# Minibinder variants against FAD assembly factor SdhE

Target, SdhE from unclassified Gammaproteobacteria: MQESRLRWLCRRGMKELDVVMTRYLDSCYAEADEADKKGFIALLEMPDPDLYSLLLGRKTCSNQNAEKVVRSIRDMARNG

Starting minibinder: NPFFEKQRKKLERLFRELGASKKQIEKHRKAFNETFRDFLEYVNEVEDEKEKRKIERRARRTLRMRRKAMKAEILSQ

Predicted complex (target, then binder):
């Protein structure tokens, strides 16, 4: 998938989402395996309320690839 | 770009109506400019006019939601 499209999809209606999604794109995406890449793309296609709830840990996602990426993003926030 | 100018005018009007601080104005102006830059970079790579219109509709929705979130932030202070 085009980098410009991914970067545009990271721009959300909530600043906190911009920050964490762009950080993953810059730090992890290029070296991620196909499953993780698909998981990140699935997250980018979600509406903001769903994505925010996943990242807060208020709900889980049945898409296993997306759920793994959510955990990675949350781990980056704790370790940063 | 007429779309960009319309969205920017809405943002600037909101700053004035809410009495936004200098720091808030700089923060949200920067975020607006970054979002528009990423929009232009992507939309300029798309050739299908129907797809360009979909991207523009998403951009309009995104910027509207940001203005709503900014308003709530400022009014809660």
């Amino acid at each position: 998938m085009q980098e410009s499209r991914l970067r545009w999809l990271c721009r959300r209606g909530m600043k906190e989402l911009d920050v964490v999604m762009t950080r993953y794109l810059d730090s992890c995406y290029a070296e991620a395996d196909e499953a993780d890449k698909k998981g990140f793309i699935a997250l980018l296609e979600m509406p903001d309320p769903d994505l925010y709830s996943l990242l807060l840990g208020r709900k889980t996602c049945s898409n296993q690839n997306a759920e793994k990426v959510v955990r990675s993003i949350r781990d980056m926030a704790r370790n940063g | 770009n007429p779309f960009f100018e319309k969205q920017r005018k809405k943002l600037e009007r909101l700053f004035r109506e809410l009495g936004a601080s200098k720091k808030q104005i700089e923060k949200h102006r920067k975020a607006f400019n970054e979002t528009f830059r990423d929009f232009l970079e992507y939309v300029n790579e798309v050739e299908d006019e129907k797809e360009k219109r979909k991207i523009e509709r998403r951009a309009r929705r995104t910027l509207r939601m940001r203005r709503k979130a900014m308003k709530a932030e400022i009014l809660s202070q």

All structures and effects were computed by comparing predicted interfaces, and none was measured.

## Around target Trp8 and Arg11

With K27P and T35K, predicted affinity went sharply down from the starting design. Binder Lys27 had rested against target Lys15, and binder Thr35 against target Trp8, but the variant could not be placed reliably on the target. Proline may have disrupted binder helix 2, or the new lysine may have been repelled by nearby target arginines.

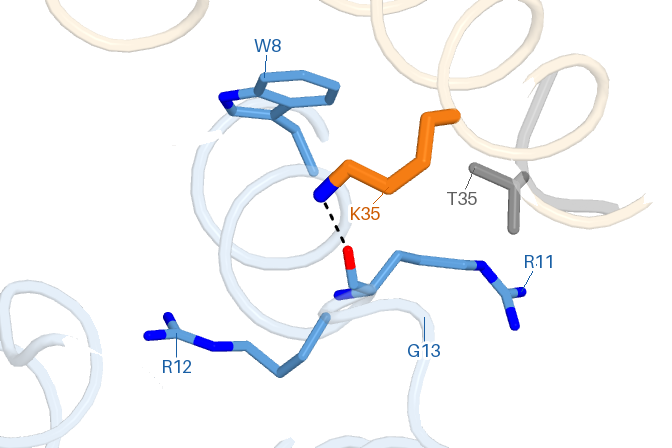
T35K beside target Trp8, Arg11 and Arg12, with the old side chain gray, the new one orange and target residues blue. The close-ups each come from a single predicted structure, whose polar contacts are dashed; only those that persist from model to model count as bonds in the text.

Predicted binding for the D38E variant seemed far weaker than for the working design, still the starting sequence. Binder Asp38, in helix 2, had lain against target Arg7, Trp8 and Arg11 and formed a salt bridge with Arg11. Glutamate kept the charge yet gave no dependable complex, suggesting that its extra methylene did not fit.

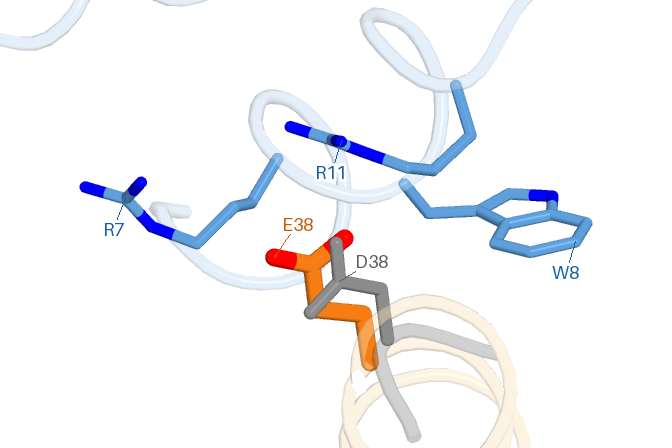
D38E with target Arg7, Trp8 and Arg11.

Modeling suggested that R58F greatly loosened binding. Binder Arg58, in helix 3, had touched target Trp8 and Leu9 while sitting near the like charge of target Arg12. Phenylalanine removed that charge but left the binding mode uncertain, so the arginine's flexibility or polar tip probably outweighed any repulsion.

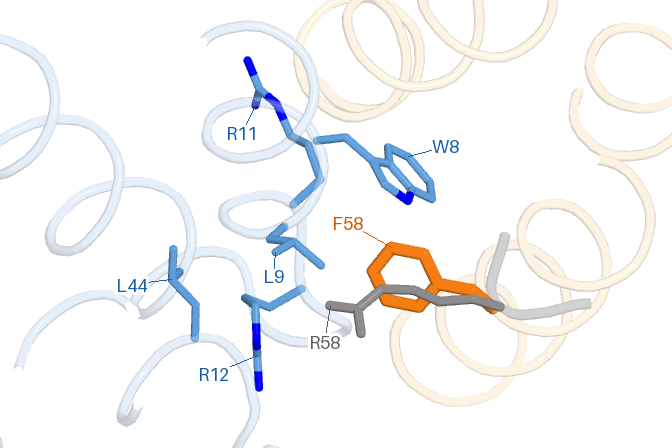
R58F laid onto the earlier pose, near target Trp8, Leu9 and Arg12.

The variant carrying T35E and R37E was built from the working design and was predicted to be much the weaker binder. Binder Thr35 had contacted target Trp8, and binder Arg37 had been close to target Arg11. Although acids might seem suited to this basic surface, no convincing pose emerged. Burying a charge against the tryptophan was one possible cause.

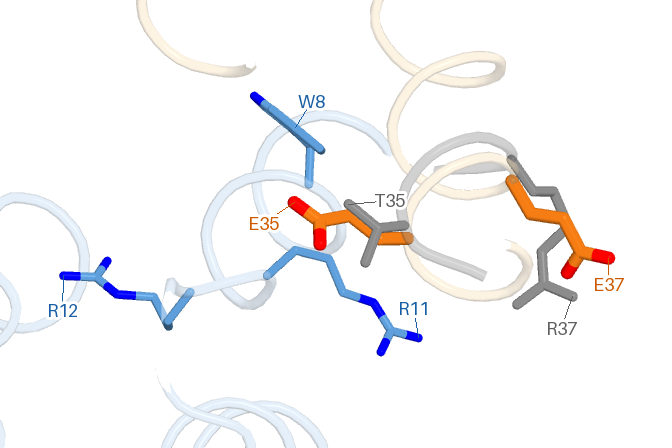
T35E and R37E overlaid on the earlier pose, with target Trp8, Arg11 and Arg12.

For D38E with T62E, computed affinity fell steeply. Binder Asp38 had paired with target Arg11, and binder Thr62 had leaned on target Arg12, but the variant found no settled position. D38E had done similar damage alone, so little could be inferred about T62E.

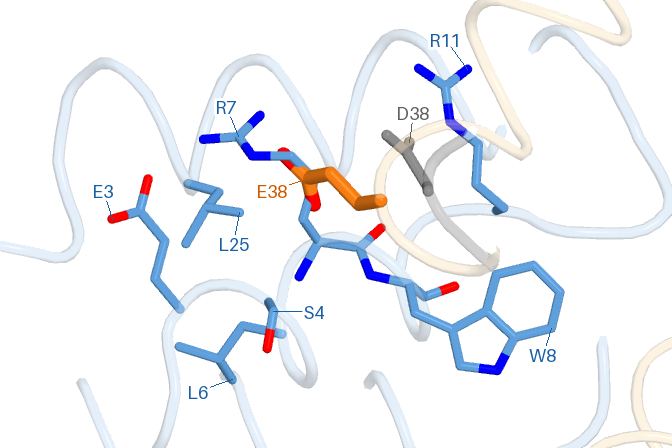
D38E on the earlier pose, among target Ser4, Arg7, Trp8 and Arg11.

Modeled binding with D38W and R66D appeared far below that of the working design. Binder Arg66 had made a salt bridge to target Asp18 and a hydrogen bond to the backbone of target Arg12. No trustworthy complex remained, plausibly because an acid now faced an acid while a bulky ring replaced the aspartate serving target Arg11.

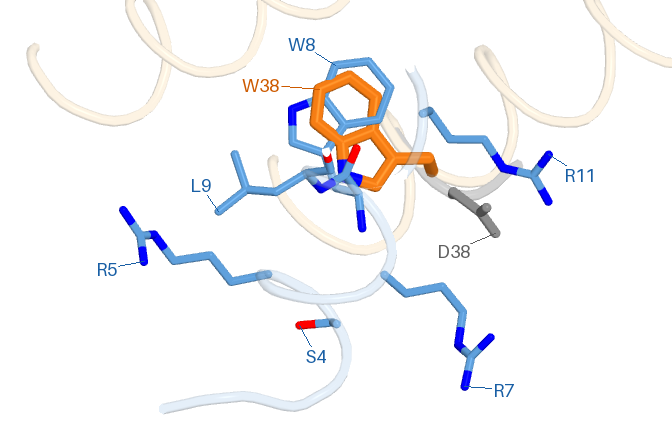
D38W superimposed on the earlier pose, with target Arg7, Trp8 and Arg11.

## Helix 3 and the target's Arg12 loop

The modeled complex suggested that T62V tightened binding. Binder Thr62 had contacted target Arg12, whereas Val62 also reached target Arg11. Binder Arg58 gained a hydrogen bond to the backbone of target Trp8, while binder Arg66 lost its bond to the Arg12 backbone. Valine kept threonine's branched shape with a methyl in place of the hydroxyl, which probably suited the nonpolar stems of the target arginines. This variant became the working design.

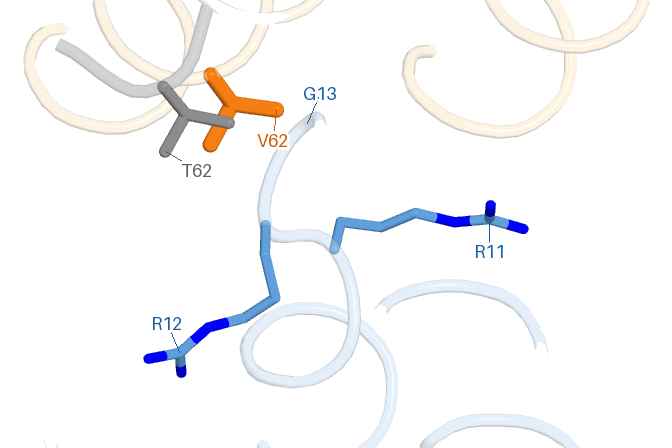
T62V with target Arg11, Arg12 and Gly13.

Built on that design, the variant with R37E and I55Y was expected to bind far more weakly. Binder Arg37 had sat near target Arg11 and binder Ile55 against target Trp8, but the new arrangement was unresolved. Tyrosine may have crowded the tryptophan, though R37E could also have contributed.

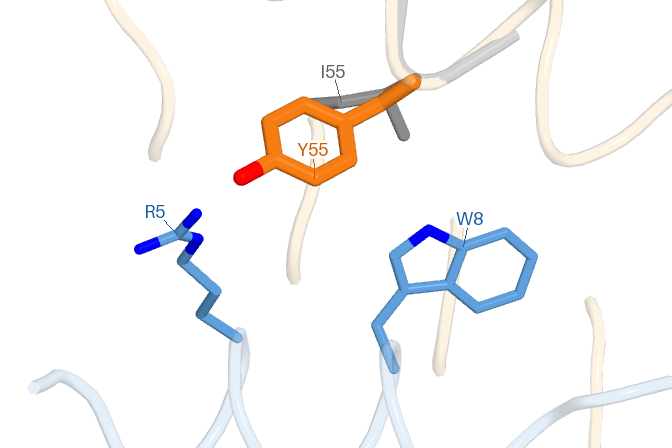
I55Y laid onto the earlier pose, beside target Arg5 and Trp8.

When R58F was repeated with Val62 present, predicted affinity again dropped sharply. Here binder Arg58 had hydrogen-bonded to the backbone of target Trp8, Leu9 and Arg11. A phenyl ring cannot donate such bonds, which may explain why the variant lacked a reliable pose.

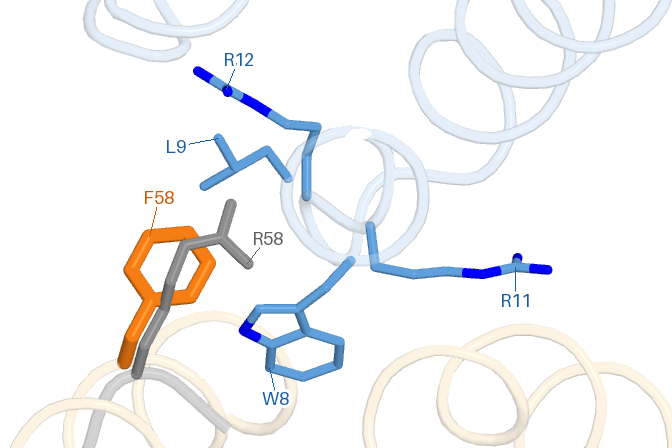
R58F overlaid on the earlier pose, with target Trp8, Leu9, Arg11 and Arg12.

## Helix 2 against target Trp8

Computed binding for F39W with Y42K looked much weaker than for the working design. Binder Phe39 and Tyr42 had both flanked target Trp8, with Tyr42 also covering target Ser4 and Arg5. The variant could not be positioned with confidence. The larger ring may have overfilled the site, or lysine may have been unwelcome beside Arg5.

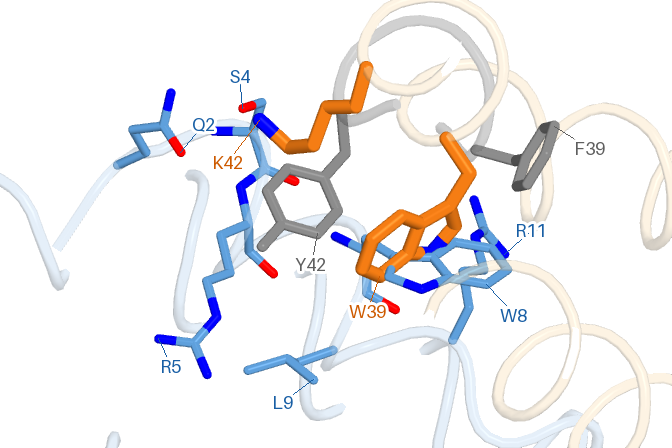
Y42K and F39W on the earlier pose, near target Ser4, Arg5 and Trp8.

Modeling indicated that Y42N alone greatly loosened binding. The contacts of binder Tyr42 with target Ser4, Arg5 and Trp8 gave way to an undefined complex. Since asparagine added no charge, losing the broad aromatic surface was the likelier cause, and that reading also fitted Y42K.

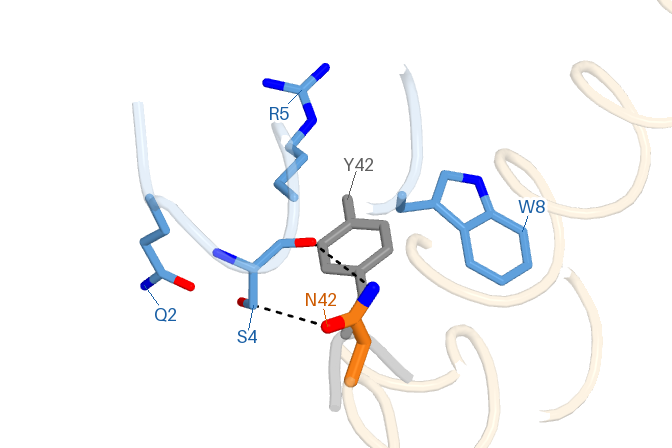
Y42N with target Gln2, Ser4, Arg5 and Trp8.

The variant combining T35I and M65L was made from the working design and was predicted to be the stronger binder. Binder Ile35 kept threonine's contact with target Trp8 and added target Arg11, while binder Leu65 lay on target Gly13 as methionine had. Binder Arg66 regained its bond to the target Arg12 backbone and reached target Lys15, although Arg11 lost its salt bridge to binder Glu34 and its contact with binder Val62. Extra nonpolar surface at position 35 was a plausible reason, but neither edit was tested alone. Both were carried forward.

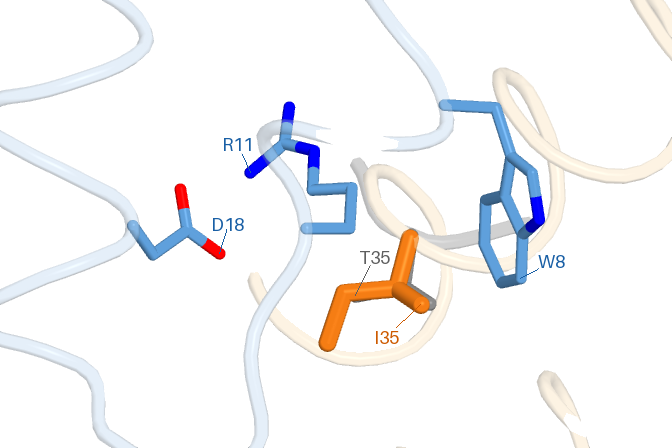
T35I with target Trp8, Arg11 and Asp18.

## The scaffold, rim and center of the interface

With F3L and F32A, predicted affinity went down. Neither binder position held a steady target contact before or after. Binder Arg66 lost its salt bridge to target Asp18 and its bond to the target Arg12 backbone, while binder Glu34 and Val62 re-engaged target Arg11. The smaller side chains may have acted indirectly by altering how the binder's helices packed.

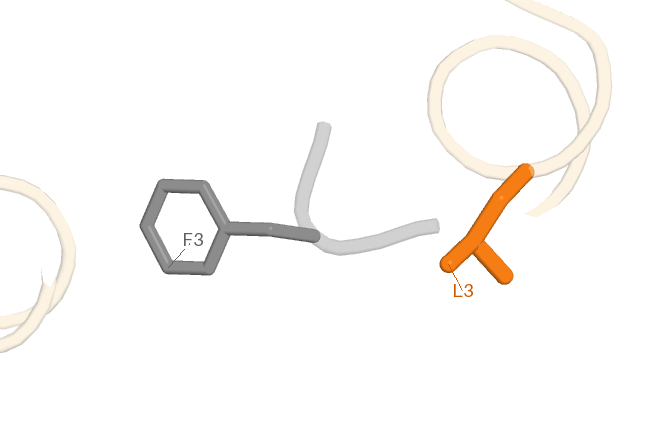
F3L with the old binder laid onto the new pose and no target residue close enough to draw.

Predicted binding for E34Q with I35Y seemed far weaker than for the working design. Binder Glu34 had only grazed target Arg11, whereas Gln34 lay against it and hydrogen-bonded to it. Binder Tyr35 kept isoleucine's contacts and added a hydrogen bond to target Trp8. However, binder Asp38 stopped packing against Arg11, and binder Arg66 left target Lys15. The new bonds may have come at the expense of the surrounding fit.

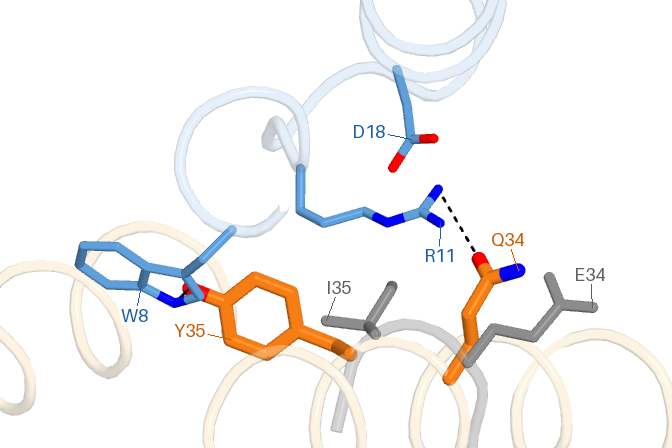
I35Y and E34Q with target Trp8, Arg11 and Asp18.

The modeled complex suggested that A59Y with R66T loosened binding. Binder Tyr59 touched target Trp8 as alanine had, but binder Thr66 merely brushed target Gly13, giving up arginine's links to target Arg12, Lys15 and Asp18. Binder Ile35 and Asp38 also lost packing against Trp8 and target Arg11, respectively, although binder Glu34 and Val62 regained contact with Arg11. Either lost reach at 66 or added bulk at 59 could have been responsible.

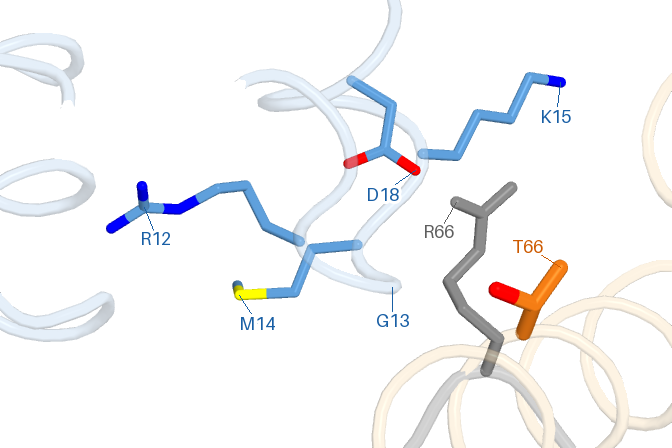
R66T with target Arg12, Gly13, Lys15 and Asp18.

Derived from the working design, the variant with I35K and E45N was computed to be much the weaker binder. Binder Ile35 had contacted target Trp8 and Arg11, and binder Glu45 had hydrogen-bonded to target Gln2 and Ser4. As in the other variants with a charge at 35, no credible pose resulted, though the shorter side chain at 45 may have shared the blame.

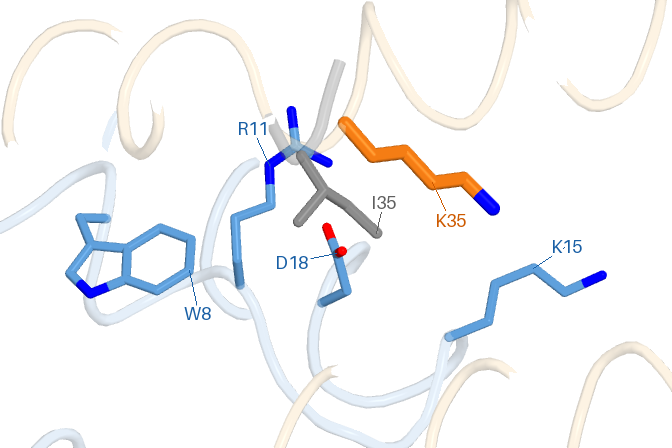
I35K overlaid on the earlier pose, near target Trp8 and Arg11.

For F4V with E41N, predicted affinity went up. Binder position 4, in helix 1, had no steady target contact with either side chain, and binder Asn41 only skimmed target Ser4, as glutamate had. Binder Glu34 recovered its salt bridge to target Arg11, while binder Arg58 lost its packing against target Trp8. These contacts did not clearly explain the gain. Both edits joined the working design.

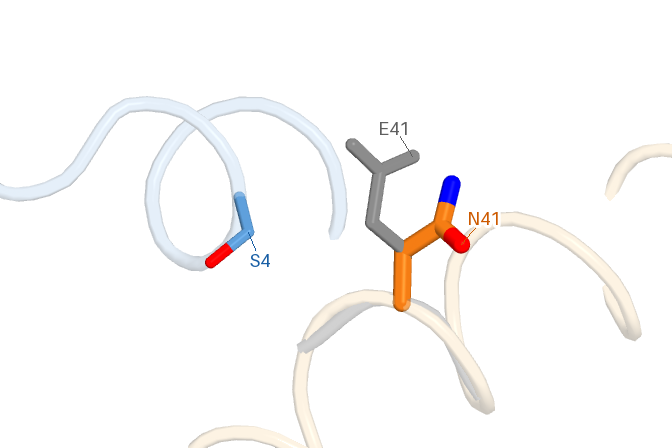
E41N beside target Ser4.

Modeled binding with D38K and R58Y appeared far below that of the updated working design. Binder Asp38 had paired with target Arg11, and binder Arg58 had bonded to the backbone of target Trp8, Leu9 and Arg11. The variant's placement was unreliable, perhaps because lysine repelled Arg11 or because tyrosine could not reproduce those backbone bonds.

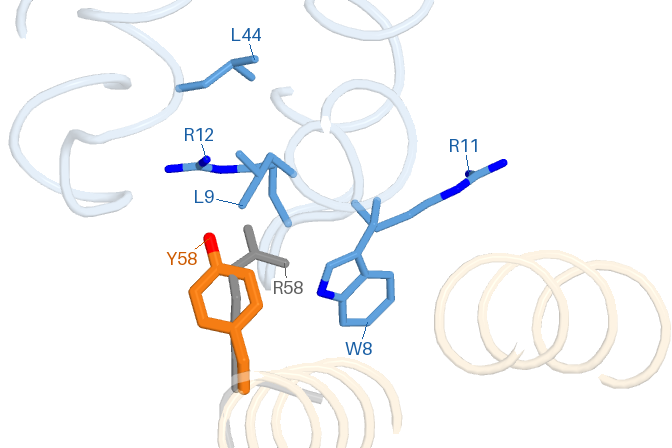
R58Y on the earlier pose, with target Trp8, Leu9, Arg11 and Arg12.

## The whole interface

The best design carried F4V, T35I, E41N, T62V and M65L. Its interface was modeled with confidence, and it was predicted to bind far better than the start.

Final sequence: NPFVEKQRKKLERLFRELGASKKQIEKHRKAFNEIFRDFLNYVNEVEDEKEKRKIERRARRVLRLRRKAMKAEILSQ

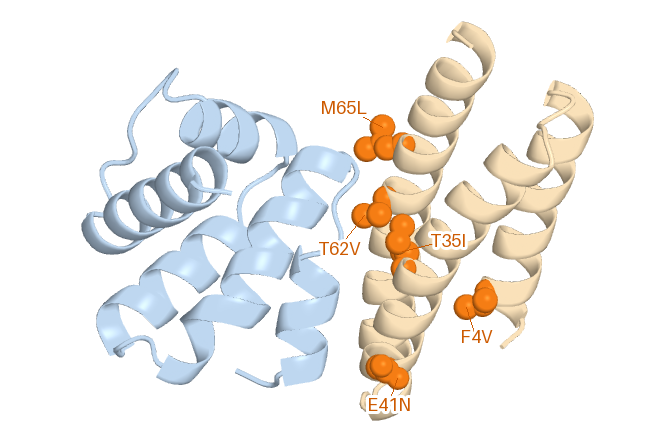
The final complex, with the target pale blue, the binder pale orange and side chains that differ from the start as orange spheres.

The predictions favored a snug, largely nonpolar enclosure for target Trp8, formed by binder Ile35, Phe39, Tyr42, Ile55 and Ala59. They favored a short acid at binder position 38 to meet target Arg11, and arginines at 58 and 66 to bond to the target backbone, with Arg66 also pairing with target Asp18. Along the target loop, valine was preferred to threonine at binder position 62, and binder Leu65 covered target Gly13. Binder Glu34 and Glu45 supplied further polar contacts.

The predictions disfavored lengthening binder Asp38, removing the ring at 42 and placing an aromatic residue at 58. On the less certain evidence of paired edits, they also argued against charge at 35, larger side chains around target Trp8, proline in helix 2 and loss of binder Arg66.